Mutating a minibinder against an Rpn family nuclease

The target was an Rpn family recombination-promoting nuclease/putative transposase from Adlercreutzia, possibly a single domain of it: MPKRFLKFSDRWMFNRVLCEKEVCRKVLRAALGIEVGEITYLNAEQAKEPAAASRGVRMDVFAREGSRVFDIEMQVSPEDRIGRRMRYYQAAIDATELGPGEDYGLLPESFVVFFCATDPFRAGEAVYSIERVCLDAPELVAGDDSHWRVFNASAAEDVAC

The starting binder had 63 residues: MTRKQRRGPRLAQRLFREGLRRIERAGDADPDDEEAVEALDEAIEDFQAEILDAVDAHDAEDD

A model of the two together, with the target as the first chain:
């Protein structure tokens, strides 16, 4: 008789693979195309509670490197409104990374990274890079230092290139 | 984004896809079966080593 079993795609398994500093560093370096130095904090199932009366979140893997923070999430069946989920997770980072009276310049550069088993945007891309853009001057760097990435494991190799 | 700029993210996507495949092959593990849990732990460590090797190989090819 089968009991509740551990699965690799389960949150537990994903967290186990990534909750090792060098593995996390290398995955982030590849996924984001940036240099990633020493991970100084790494935790699986990281709780973030922006306010007592608001919805908290539990992040699959949360990492800190220097003054940058990374939220790495797995979604086996991503919801239709994944962008709103990413927005709320970003808000949870911001609300817990800045204390009372602290200058907004102390907000860390942040990366919210979702690995999805299926395509949450249904546009066929292997990787979606989501950034804030000034529509009136697209070359302008907004300077918010928040970056979102969505990886789609189901993307066809020929199309995803 | 250029083809070169997409190589790292494409590697990360392929590694995630490979991880999903390993779950399908390995099946579930009974948490009370010590041998099954140890085999699963070893599979995790093996995949972690593959990730490290794949990214190192990718970094060497970029330059």
């Amino acid at each position: 008789m089968p009991k509740r079993f551990l699965k690799f795609s389960d949150r537990w398994m994903f967290n186990r693979v990534l909750c090792e500093k060098e593995v996390c560093r290398k995955v982030l370096r590849a996924a984001l195309g940036i240099e990633v130095g020493e991970i100084t904090y790494l935790n699986a199932e990281q709780a973030k509670e922006p306010a007592a009366a608001s919805r908290g979140v539990r992040m699959d893997v949360f990492a800190r490197e220097g003054s940058r923070v990374f939220d790495i999430e797995m979604q086996v069946s991503p919801e239709d409104r994944i962008g709103r989920r990413m927005r709320y997770y970003q808000a949870a980072i911001d609300a817990t990374e800045l204390g009372p009276g602290e200058d907004y310049g102390l907000l860390p550069e942040s990366f919210v990274v979702f690995f999805c088993a299926t395509d949450p945007f249904r546009a066929g891309e292997a990787v979606y890079s989501i950034e804030r853009v000034c529509l009136d001057a697209p070359e302008l760097v907004a300077g918010d230092d928040s970056h979102w990435r969505v990886f789609n494991a189901s993307a066809a190799e020929d199309v995803a290139c | 984004m250029t083809r070169k700029q997409r190589r790292g993210p494409r590697l990360a996507q392929r590694l995630f896809r490979e991880g999903l495949r390993r779950i399908e092959r390995a099946g579930d593990a009974d948490p009370d079966d010590e041998e099954a849990v140890e085999a699963l732990d070893e599979a995790i460590e093996d995949f972690q080593a593959e990730i490290l090797d794949a990214v190192d190989a990718h970094d060497a090819e970029d330059d």

The binder lay across the site as two helices. The first met a largely hydrophobic surface that included target F14, M74, F115, V127 and F151. The second ran along target M13, V17 and V23, forming salt bridges with target R16, K26 and R29. All structures were predicted, and all effects on binding were computed from them rather than measured. Each candidate was made from, and compared with, the best design so far, called the baseline.

The first candidate combined G to K at position 8 with P to F at position 9, and computed binding fell sharply. Binder G8 had grazed target A30 and A31, while binder P9 rested on target V127 and F151. No reliable pose emerged, so crowding by the larger side chains was only a guess.

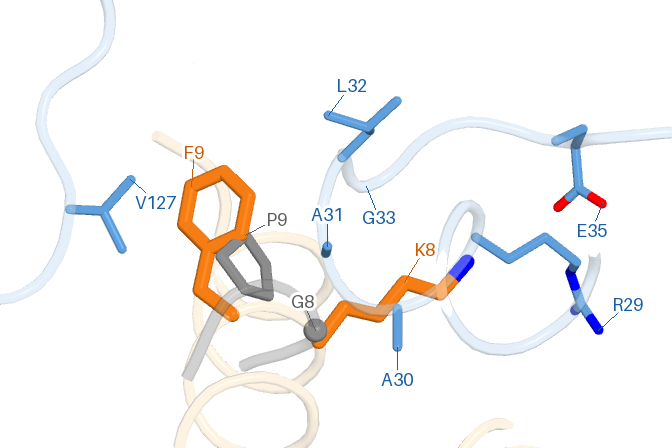
P to F at position 9 and G to K at position 8 near target A30, A31 and V127, with old side chains gray, new ones orange and target residues blue. The close-ups each come from a single predicted structure, whose polar contacts are dashed; the text goes by what most predictions agree on, which may be fewer bonds.

P to M at position 9, with E to R at position 24, was predicted to strengthen binding. The methionine kept the contact with target V127, traded F151 for L32, and made a backbone hydrogen bond to target A30. Proline has no amide hydrogen to donate, so replacing it may have enabled that bond. Binder R24 only brushed target V76 and A117, where the glutamate had made no stable contact. Both mutations entered the baseline.

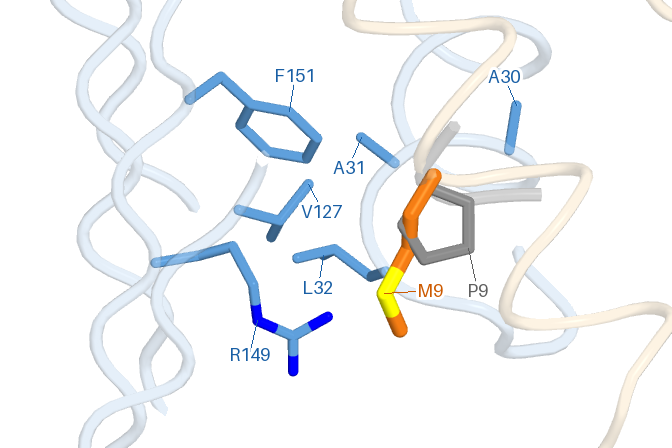
P to M at position 9, beside target A30, L32 and V127.

Q to K at position 13 and L to S at position 20 were expected to reduce affinity greatly. Binder Q13 had hydrogen-bonded to the backbone of target N152, whereas the lysine bonded to A153 and A155. The serine gave up leucine's packing on target A117 for a hydrogen bond to target D10. The pose shifted and binder M9 lost its backbone bond, suggesting that the new polar contacts were poor compensation.

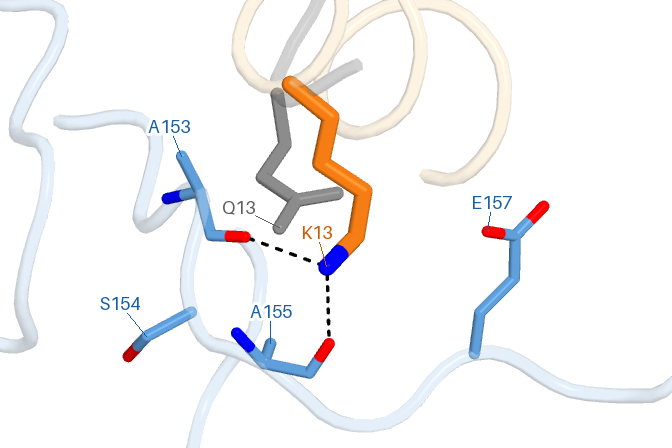
Q to K at position 13 near target A153 and A155, with the old binder laid onto the new pose.

With R to K at position 6 and L to F at position 52, computed binding went down. Neither residue at position 6 held a contact, and the phenylalanine touched the same target E22, V23 and K26 as the leucine. The contacts left the loss unexplained.

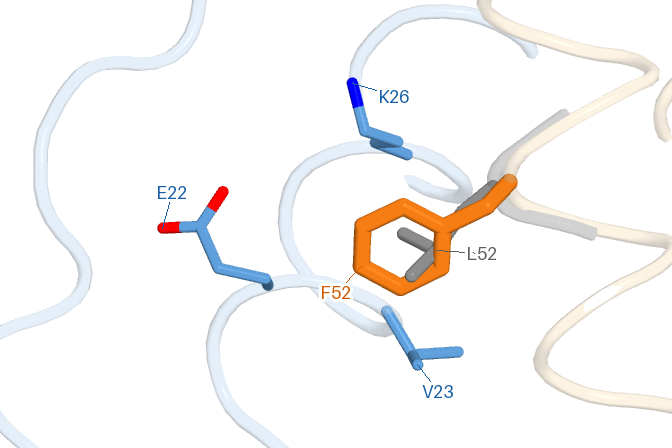
L to F at position 52, against target E22, V23 and K26.

The next candidate, M to V at position 9 and I to Y at position 44, was predicted to bind far more weakly. The valine packed on target A126, V127 and F151 but lacked the backbone bond to A30. The tyrosine kept isoleucine's contacts with target M13, R16 and V17 but lost W12, and nearby binder Q48 lost its bond to the target R16 backbone. Either helix could have been the source of the trouble.

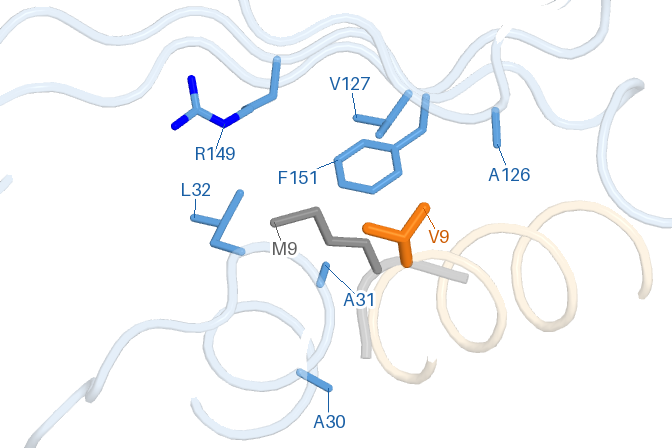
M to V at position 9, among target A30, A126, V127 and F151.

Q to K at position 5, A to V at position 12 and D to S at position 59 were together expected to hurt badly. In the baseline, binder Q5 bonded to the backbone of target G33, binder A12 sat against target A30, A31 and F151, and binder D59 paired with target R29. Serine could not supply that charge and valine may have been too bulky, but without a credible pose neither idea could be checked.

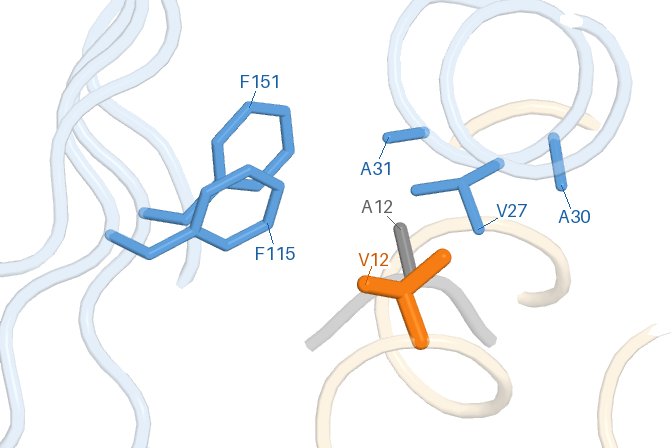
A to V at position 12, near target A30, A31 and F151.

M to R at position 9 with F to E at position 16 sent computed binding steeply down. Binder F16 had nestled among target F14, M74, F115, C116, A117 and A153, and binder M9 had lain on target L32 and V127. Again no dependable pose was found. Putting charges into these nonpolar spots probably carried a heavy desolvation cost.

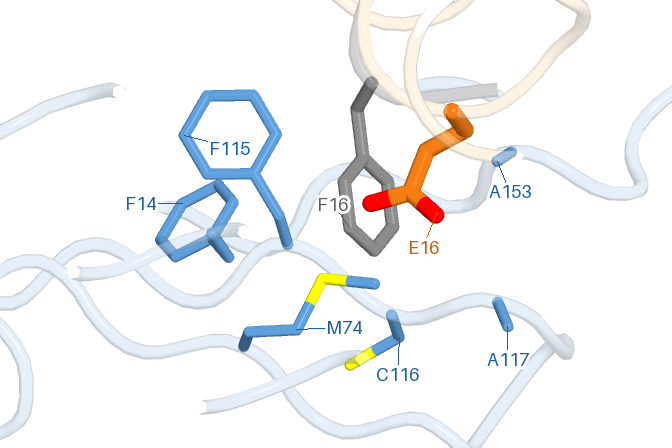
F to E at position 16, by target F14, M74 and F115.

I to M at position 23 and A to D at position 43 were expected to enhance affinity. The isoleucine had touched target D10 and M13, and the longer, more flexible methionine reached target F8, M13 and M74. The aspartate only skimmed target M13, where alanine had made no lasting contact. Better hydrophobic filling seemed the likelier cause, though it was not tested alone. Both were carried forward.

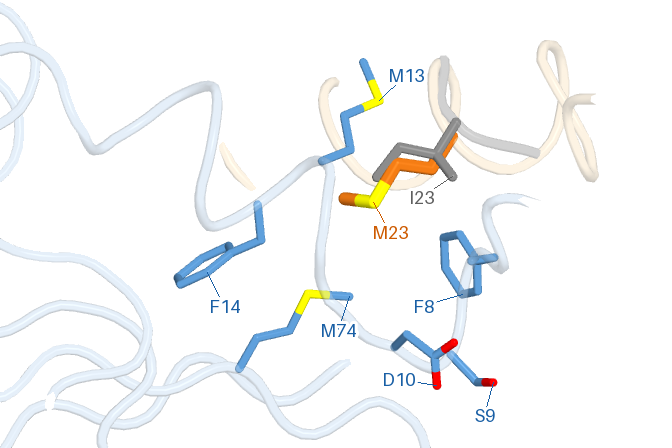
I to M at position 23, with target F8, M13 and M74.

M to L at position 9, paired with Q to Y at position 13, was predicted to weaken binding considerably. The tyrosine replaced glutamine's bonds to the backbone of target N152 and A155 with bonds to A126 and V127, and spread over target F151, A153, A156 and V159. Meanwhile position 9 lost its bond to target A30, and binder Q5 its bond to target G33. The ring may have won its contacts by displacing the start of the helix.

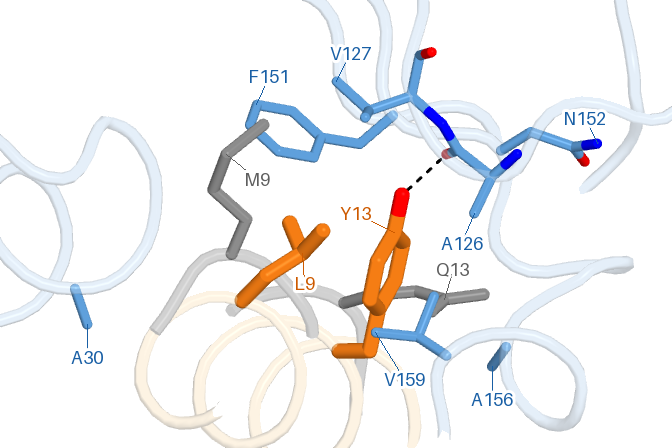
Q to Y at position 13 and M to L at position 9, around target A126, V127 and F151.

R to L at position 10 and L to F at position 20 left computed binding about level, so the baseline stood. Position 10 lost its salt bridge to target D158. The phenylalanine reached beyond target A117 to F14, M74, F115, C116 and A153, while binder F16 lost target C116 and A153. The two rings appeared to compete for one pocket.

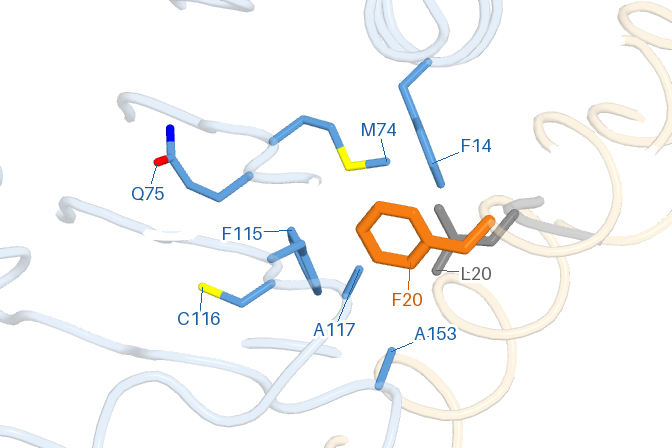
L to F at position 20, facing target F14, M74, F115 and A117.

Computed binding went up with G to L at position 19, D to N at position 41 and D to E at position 59. The leucine packed on target M13 and F14, where glycine had offered nothing, and leucine also suits a helix better. The longer glutamate bridged to target K26 as well as R29. The asparagine gave up the salt bridge to target R16, a loss the combination evidently tolerated. All three joined the baseline.

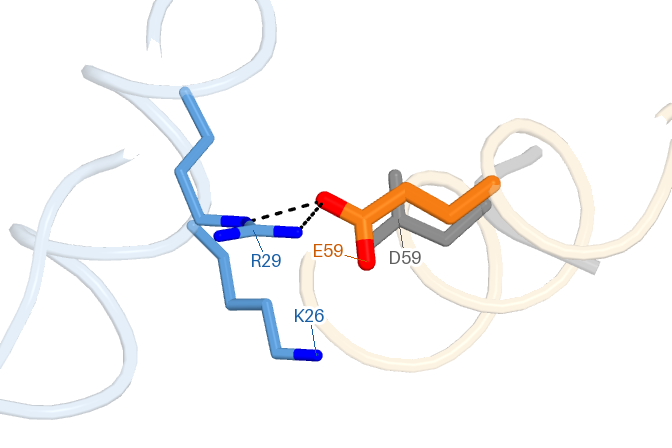
D to E at position 59, with target K26 and R29.

A candidate carrying R to E at position 10, A to L at position 12 and R to E at position 17 was predicted to bind more weakly. Position 10 lost target A126 and D158, and position 17 lost its hydrogen bonds to the backbone of target A153 and A155, as glutamate lacks arginine's donors. The leucine added target V27 and A30 to alanine's contacts, but binder M9 lost its backbone bond, perhaps because the extra bulk nudged the helix.

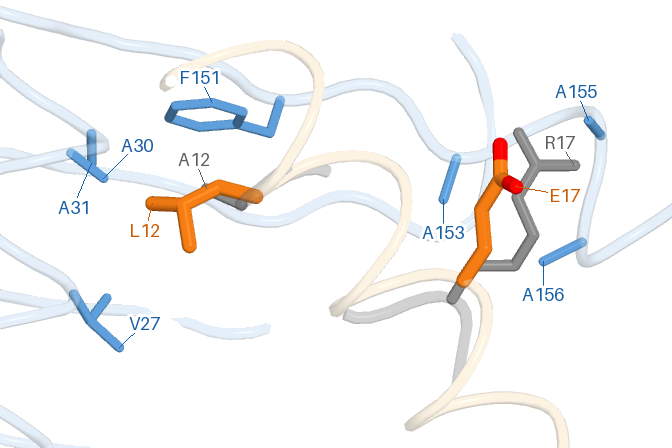
A to L at position 12 and R to E at position 17, near target V27, A30, F151 and A153.

M to L at position 9 with R to E at position 10 made no appreciable difference to predicted affinity and was not kept. This time the leucine retained the bond to target A30, packing on target A31 and F151 instead of V127. The glutamate again lost the arginine's contacts. Since both were tolerated here, the earlier setbacks involving them more likely arose from the accompanying mutations.

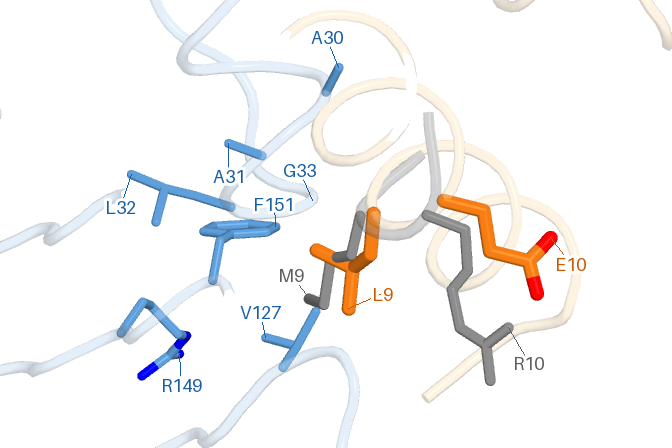
M to L at position 9 and R to E at position 10, near target A30, A31 and F151.

Q to E at position 5 and V to I at position 37 were expected neither to help nor to hurt, and the baseline stayed. The glutamate lost the hydrogen bond to target G33. The isoleucine reached target F8 and W12, which valine had not, although binder I44 let go of target W12. Gains and losses may have cancelled.

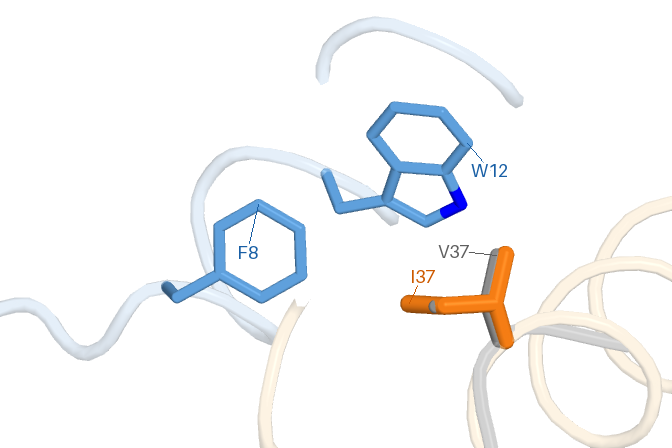
V to I at position 37, beside target F8 and W12.

G to Y at position 8 together with Q to W at position 48 was predicted to weaken binding. The tyrosine bonded to target R29 and packed on target A30 and G33, far more than glycine had done. The tryptophan preserved glutamine's bonds to the backbone of target R16 and V17 and added target E20. However, binder F16 lost target F14 and binder I44 lost target W12, so bulk at the edges may have loosened the central packing.

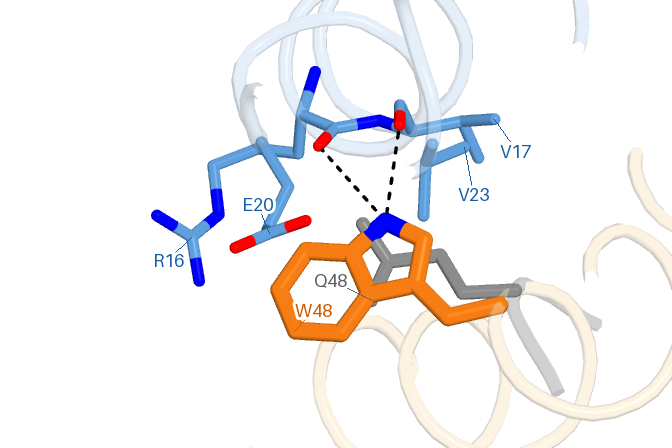
Q to W at position 48, along target R16, V17, E20 and V23.

A to S at position 12 and V to F at position 55 were expected to reduce affinity. The serine bonded to the backbone of target A31 but lost alanine's contact with target F151. The phenylalanine extended from target K26 onto V27 and A30. A hydroxyl may have suited that nonpolar spot poorly, or the ring may have crowded the target helix.

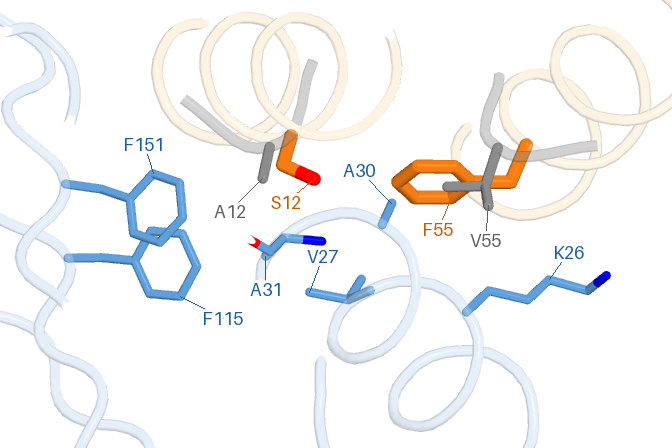
A to S at position 12 and V to F at position 55, near target K26, V27, A31 and F151.

G to V at position 8 with F to I at position 16 produced a large drop in computed binding. The valine, like glycine, hardly touched the target. The isoleucine kept target F115 and picked up F151, but lost F14, M74, C116 and A153, and binder Q5 and M9 both lost their hydrogen bonds. The shorter, branched side chain probably could not fill the pocket.

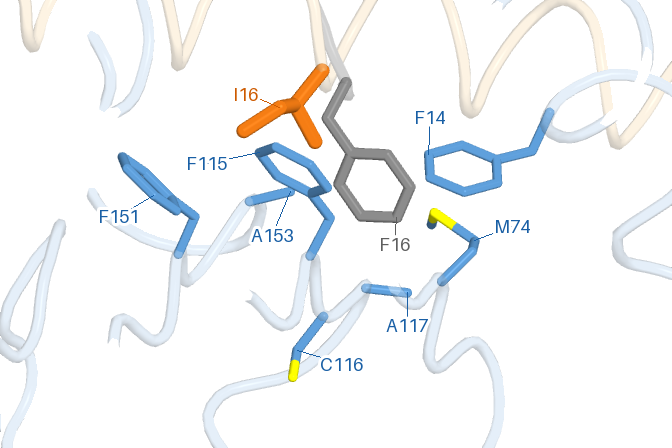
F to I at position 16, among target F14, M74, F115 and F151.

The best design overall therefore carried P to M at position 9, G to L at 19, I to M at 23, E to R at 24, D to N at 41, A to D at 43 and D to E at 59. It had a confidently modelled interface and was predicted to bind far more tightly than the start: MTRKQRRGMRLAQRLFRELLRRMRRAGDADPDDEEAVEALNEDIEDFQAEILDAVDAHEAEDD

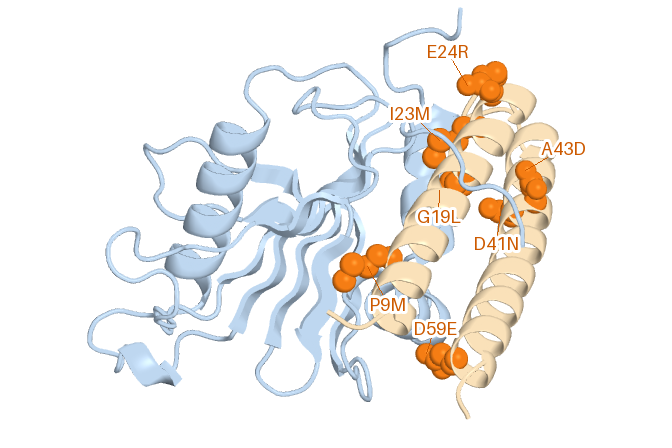
The final complex, with the target pale blue, the binder pale orange and side chains that differ from the start as orange spheres.

Since mutations were always tested in groups, the lessons for single positions remained inferences. On the binder's first helix, the predictions favored phenylalanine at 16 in the pocket around target F14, M74 and F115, supported by leucine at 19, methionine at 23 and a hydrophobic residue at 20. They favored methionine or leucine at 9, with its backbone bonded to target A30, along with glycine at 8 and alanine at 12. Glutamine at 13 and arginine at 17 suited the exposed backbone of target N152 to A155, while position 10 was more forgiving.

On the second helix, the predictions favored aliphatic residues at 44, 52 and 55 along the target surface from M13 to K26, glutamine at 48 for the backbone of target R16 and V17, and acidic residues at 56 and 59 facing target K26 and R29. They argued against charge at 9 or 16, a smaller side chain at 16, added bulk at 8 or 12, and aromatic rings at 13, 44, 48, 52 or 55. Extra contacts often came with weaker predicted binding when existing packing or backbone hydrogen bonds were lost.